The target is FliW, a flagellar assembly factor from bacteria of the family Paenibacillaceae. Its binding site combines largely nonpolar strands with loops bearing several acidic residues.

Target sequence, possibly one domain of the protein: MSGVVAHQESIIHSERYGELRLSDNQIIRFDKGIIGLQEIGAYGLVAIEDSPFYILHALHEQLSFVLIPAEKAVEDYGFNIDAETIELLSIESYEDVVIFLIVNIIDDVLHVNLKAPILIAPNQRTGCQFIIHQSDYPIRLPLTGKEEN

Starting design, a helical minibinder of 73 residues: QHYGIKGSTMEELFDAIVKLRVLKKRLEREGFTDYDKEARMYFRKGIYYLFKDRKKSAEYFNKAFDAVNEALS

The binder's first helix lies against target Tyr17, Ile48, Phe53, Val66 and Ile105. Its second follows the target loop from Asp50 to Phe53, and its third reaches target Asp108. Every structure and binding effect described here is computed rather than measured.

## Variant 1: M10E

Problem: Does the M10E variant hold FliW more tightly?

Solution: Seemingly not; its predicted grip loosens greatly. Binder Met10 rests against target Ile105, Asp108 and Leu110, whereas the variant cannot be placed reliably. A negative charge probably fits poorly among nonpolar side chains and an aspartate.

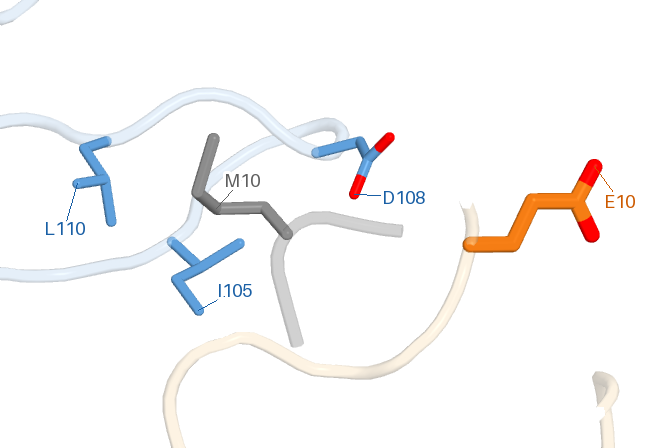
M10E overlaid on the earlier pose near target Ile105, Asp108 and Leu110, with the old side chain gray, the new orange and the target's residues blue. Only one of the repeated predictions is pictured each time, with dashes for its possible hydrogen bonds; some don't hold up in repeat predictions, and the text doesn't count them.

## Variant 2: R40K and R44W

Problem: How does predicted affinity change with R40K and R44W?

Solution: It falls. Both second-helix arginines touch target Asp50, and Arg44 forms a salt bridge with it; their replacements hardly reach it. Binder Lys24 also loses its bridge to target Glu49. Weaker charge pairing may be responsible, though neither substitution can be blamed alone.

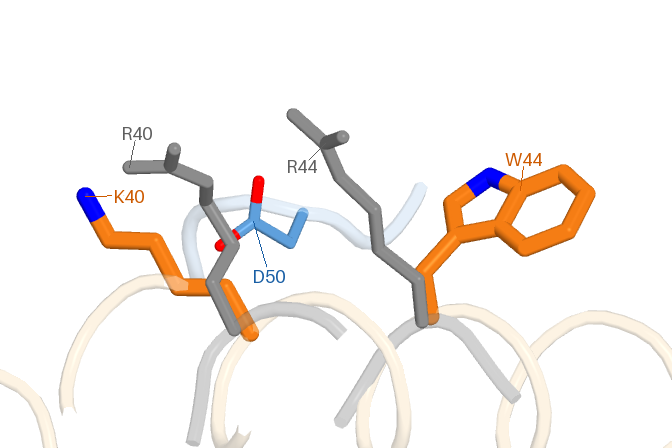
R40K and R44W beside target Asp50.

## Variant 3: I47R and R54Y

Problem: Are I47R and R54Y harmful or helpful to the complex?

Solution: Very harmful, by prediction. Binder Ile47 sits against target Ser51, while binder Arg54 forms a salt bridge and a hydrogen bond with target Asp108. The variant has no dependable bound arrangement, so either the added charge or the removed one could be at fault.

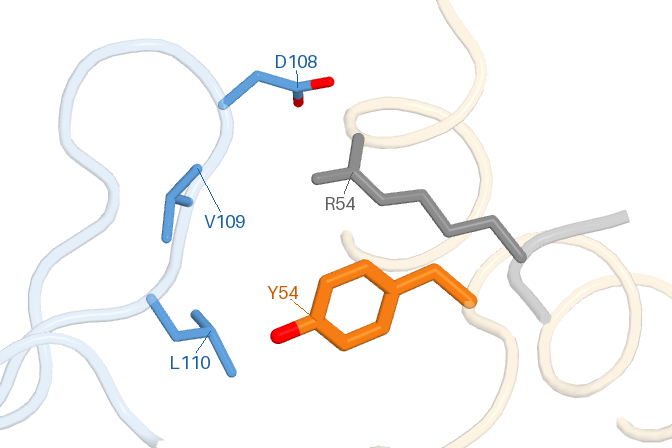
R54Y overlaid on the earlier pose near target Asp108, Val109 and Leu110.

## Variant 4: T9Y

Problem: Would you expect T9Y to loosen the binder's hold?

Solution: Yes, the computed hold loosens sharply. Binder Thr9, in the loop just before the first helix, only grazes target Asp108. So faint a contact does not explain why the binder's placement becomes uncertain with tyrosine.

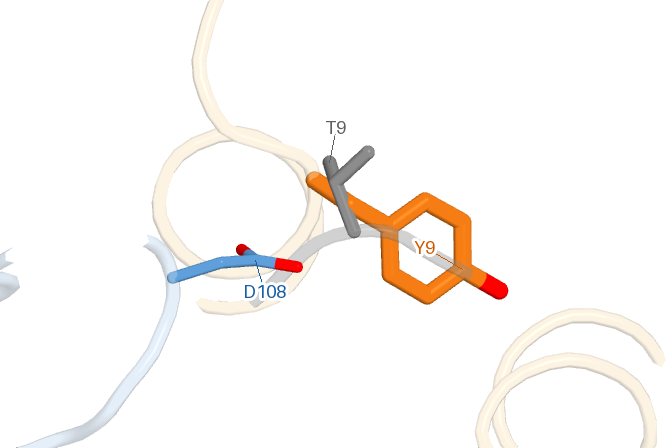
T9Y beside target Asp108.

## Variant 5: T9H

Problem: Does the T9H variant grip more tightly?

Solution: Apparently not; its modelled grip is far weaker. Histidine is smaller than tyrosine, yet again no convincing complex emerges. Threonine often caps the start of a helix through its hydroxyl, a role both rings may fail to fill.

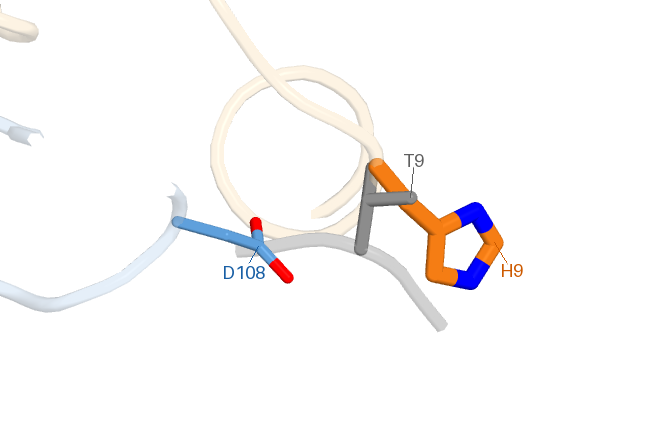
T9H overlaid on the earlier pose near target Asp108.

## Variant 6: R40N

Problem: Describe the change in predicted affinity from R40N.

Solution: Predicted affinity rises. Binder Arg40 leans on target Asp50, which asparagine only brushes, so the contacts do not explain the gain. Less crowding of positive charge near binder Arg44 is one possibility. R40N is carried forward in the best design so far.

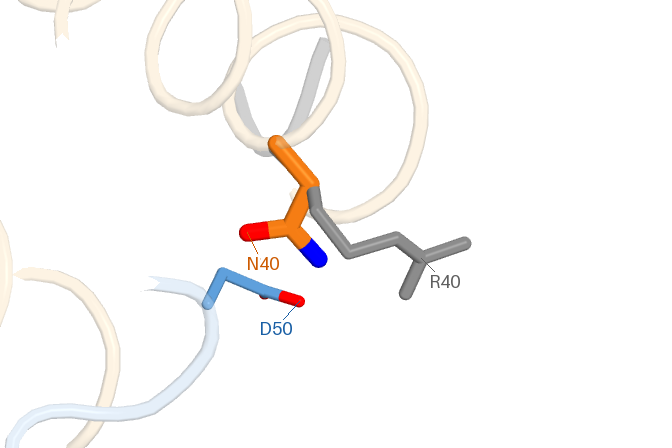
R40N beside target Asp50.

## Variant 7: T9I

Problem: Does T9I help or harm the complex?

Solution: It is predicted to do great harm. Binder Thr9's light touch on target Asp108 gives way to an uncertain placement. Isoleucine branches like threonine but lacks its hydroxyl, so a lost helix cap would fit all three replacements, as would excess bulk.

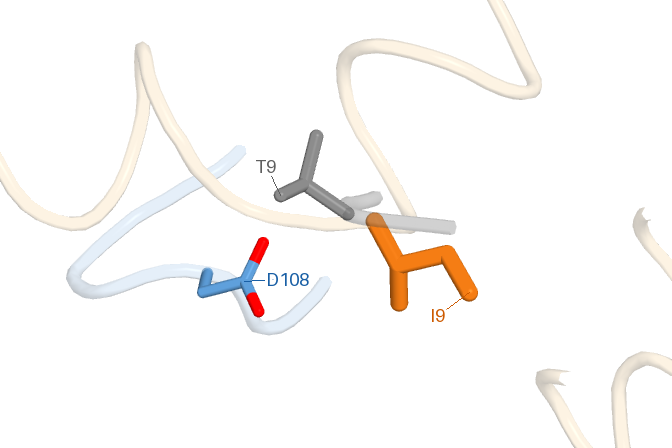
T9I overlaid on the earlier pose near target Asp108.

## Variant 8: I17E and R21K

Problem: Would I17E with R21K loosen the hold?

Solution: Yes, the predicted hold loosens greatly. Binder Ile17 nestles against target Ile48 and Phe53; binder Arg21 also meets Ile48 and hydrogen-bonds to the backbone of target Ala47. The variant finds no reliable fit. Burying glutamate is probably costly, and the shorter lysine may miss that bond.

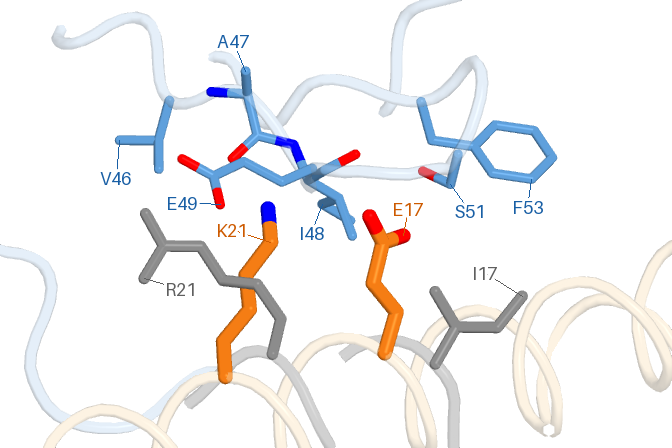
I17E and R21K overlaid on the earlier pose near target Ala47, Ile48 and Phe53.

## Variant 9: F51D

Problem: Does the F51D variant hold on more firmly?

Solution: Seemingly not; its computed grip is much looser. From a binder loop, Phe51 reaches target Leu110 and Leu143, whereas aspartate merely skims target Thr144. A short, charged side chain presumably cannot cover those leucines as the ring does.

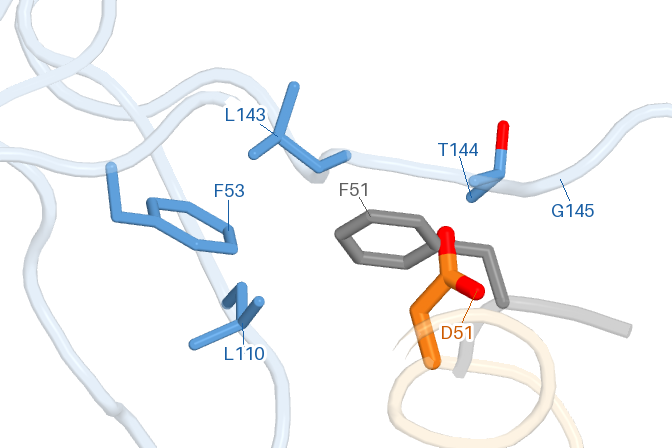
F51D among target Phe53, Leu110, Leu143 and Thr144.

## Variant 10: F14L

Problem: What does F14L do to predicted affinity?

Solution: It raises it. In the first helix, leucine keeps phenylalanine's contacts with target Phe53 and Val66 and adds Ile105. Binder Val18 also gains target Ile48 and Ile55, suggesting that the smaller nonpolar side chain lets the helix settle more snugly. F14L joins R40N in the best design so far.

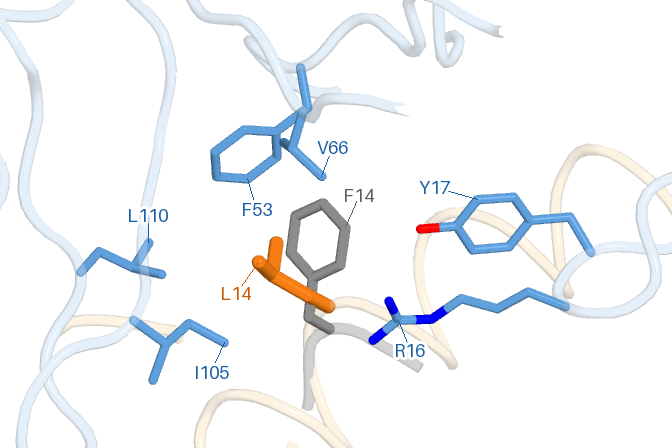
F14L among target Phe53, Val66 and Ile105.

## Variant 11: M10Q and F51A

Problem: Are M10Q and F51A helpful or harmful?

Solution: Very harmful to the modelled complex. Glutamine preserves methionine's contacts, including the backbone hydrogen bond to target Asp108, but alanine gives up the ring's packing against target Leu110 and Leu143 through Gly145. That loss is a likely cause, given F51D, although glutamine's polarity may contribute.

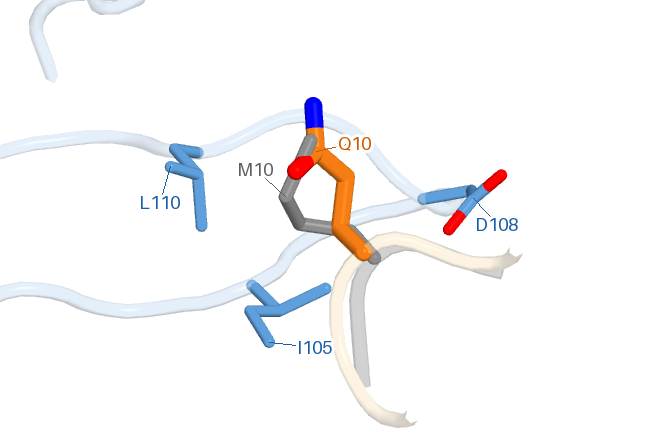
M10Q among target Ile105, Asp108 and Leu110.

## Variant 12: R44K

Problem: Would you expect R44K to weaken the hold?

Solution: No, the predicted hold is about unchanged. Lysine still touches target Asp50 but lacks arginine's salt bridge, while binder Arg21 gains contact with target Glu49. A nearby positive charge may suffice. The substitution is not kept.

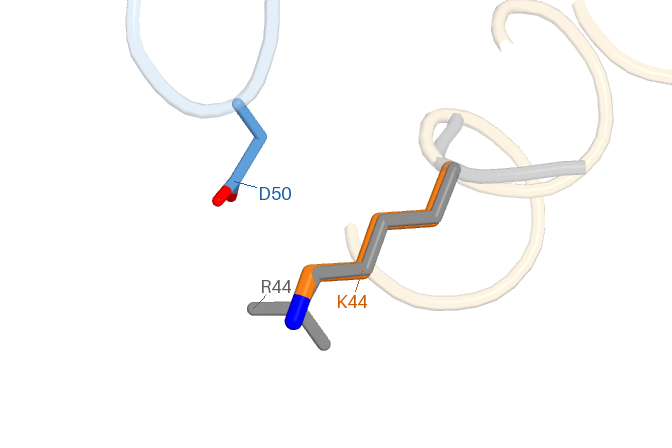
R44K beside target Asp50.

## Variant 13: L14N and V18I

Problem: Do L14N and V18I tighten the grip?

Solution: Apparently not; the predicted grip slackens severely. Binder Leu14 and Val18 together cover target Tyr17, Ile48, Phe53, Ile55, Val66 and Ile105, and the variant has no trustworthy placement. Polar asparagine is the likelier culprit, since this surface offers its amide few hydrogen-bond partners.

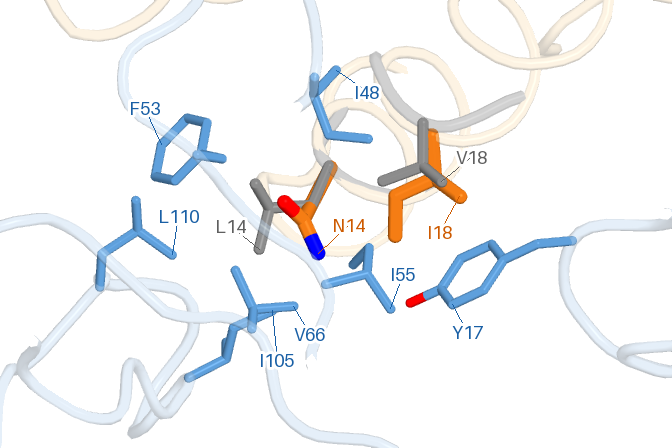
L14N and V18I overlaid on the earlier pose near target Tyr17, Ile48, Phe53 and Val66.

## Variant 14: F43L

Problem: How does predicted affinity respond to F43L?

Solution: It falls. Binder Phe43, on the second helix, lies against target Asp50 and Ser51; leucine makes no lasting contact, and packing also thins elsewhere. The exchange that suits binder position 14 seems to leave this side chain too short.

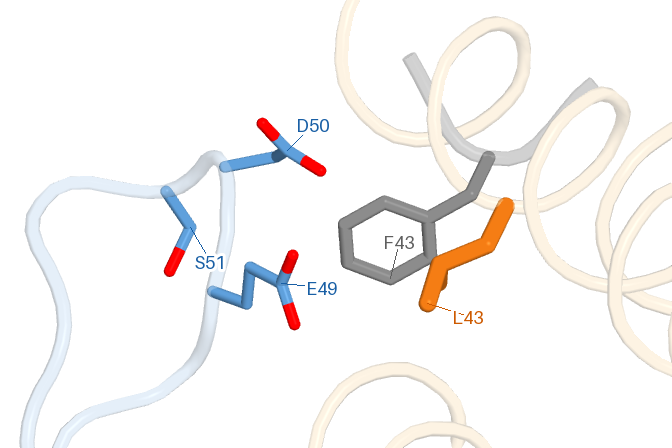
F43L beside target Glu49, Asp50 and Ser51.

## Variant 15: V18I and R54Q

Problem: Do V18I and R54Q harm or help the complex?

Solution: Neither; the prediction is roughly neutral. Isoleucine retains valine's target partners, Tyr17, Ile48 and Ile55. Glutamine loses the salt bridge to target Asp108 but hydrogen-bonds to that residue. Both seem tolerated, which strengthens the suspicion against L14N, but neither is retained.

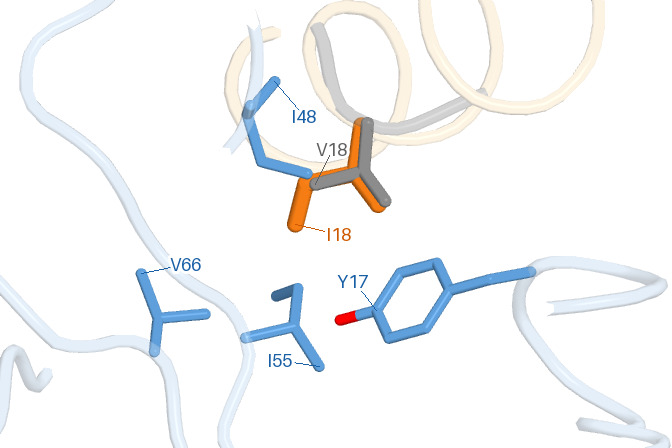
V18I among target Tyr17, Ile48, Ile55 and Val66.

## Variant 16: R29Y

Problem: Would R29Y loosen the binder's hold?

Solution: No, the computed hold stays similar. Binder Arg29, late in the first helix, pairs with target Glu19 but also sits against the like charge of target Arg21. Tyrosine keeps the latter contact while removing both attraction and repulsion, which may cancel. Arg29 stays.

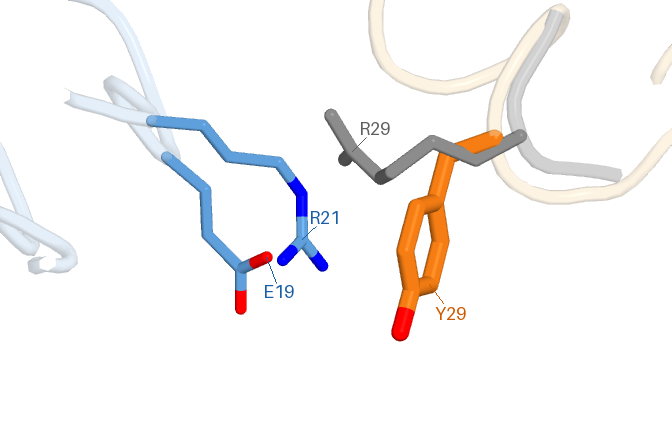
R29Y beside target Glu19 and Arg21.

## Variant 17: D36Y and I47M

Problem: Does the variant with D36Y and I47M hold on more tightly?

Solution: Seemingly yes; its predicted grip tightens. On the second helix, methionine keeps isoleucine's contact with target Ser51 and extends to Phe53, while binder position 36 has no steady target partner before or after. Flexible methionine often fits well against aromatic rings, a plausible explanation, but neither substitution is tested alone. Both enter the best design so far.

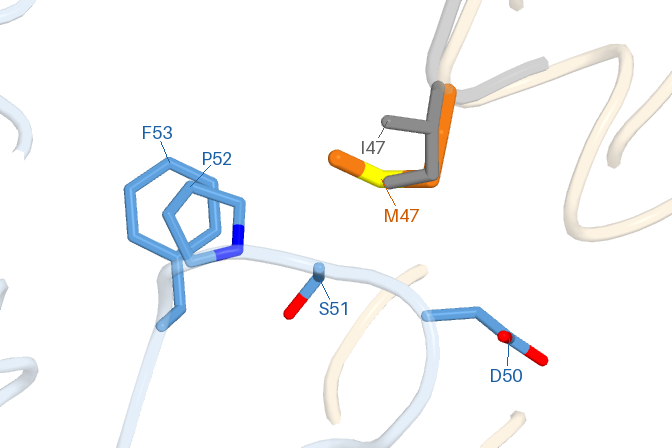
I47M beside target Asp50, Ser51, Pro52 and Phe53.

## Variant 18: M10E and R54V

Problem: Describe the effect of M10E and R54V on predicted affinity.

Solution: It falls steeply. Binder Glu10 still touches target Ile105, but loses methionine's contacts with Asp108 and Leu110 and approaches the like charge of target Asp107. Valine touches Asp108 without arginine's salt bridge or hydrogen bond. Both make the binder more negative beside an acidic loop, probably a poor match.

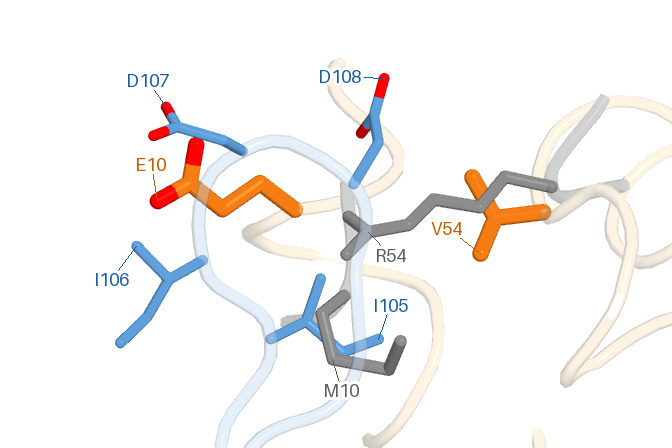
M10E and R54V near target Ile105, Ile106, Asp107 and Asp108, with the earlier binder overlaid on the new pose.

## What FliW wants from a binder

The best design overall carries F14L, D36Y, R40N and I47M. It is predicted to bind far better than the start, with a confidently modelled interface.

Final sequence: QHYGIKGSTMEELLDAIVKLRVLKKRLEREGFTDYYKEANMYFRKGMYYLFKDRKKSAEYFNKAFDAVNEALS

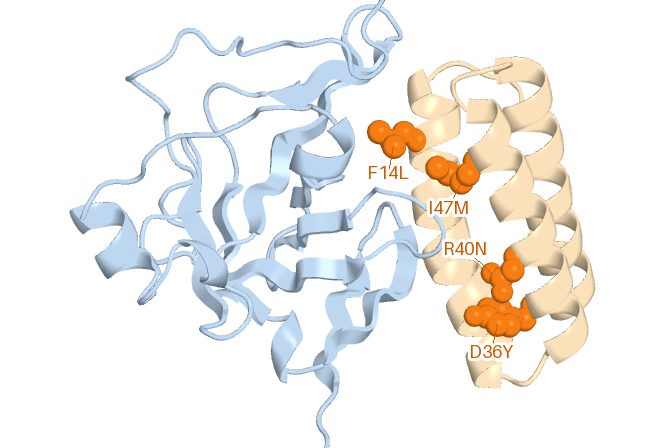
The final complex, with FliW pale blue, the binder pale orange and side chains that differ from the start as orange spheres.

The predictions favor a nonpolar face on the binder's first helix: Met10 against target Ile105 and Leu110, Leu14 against Phe53 and Val66, and Ile17 and Val18 around Ile48. Fit appears to matter more than size. Leucine surpasses phenylalanine at binder position 14, but phenylalanine is preferred at 43, beside target Asp50 and Ser51, and at 51, over target Leu110 and Leu143. Binder Met47, which reaches target Phe53, is favored at least in company with Tyr36.

Around this core, the predictions favor positive or hydrogen-bonding partners for the acidic loops: arginine or lysine at binder position 44 for target Asp50, and arginine or perhaps glutamine at 54 for target Asp108. They also prefer asparagine to arginine at binder position 40 and threonine at 9, although both barely meet the target. They disfavor charged or polar replacements in the nonpolar core, smaller side chains in place of binder Phe43 and Phe51, and added negative charge near target Asp107 and Asp108.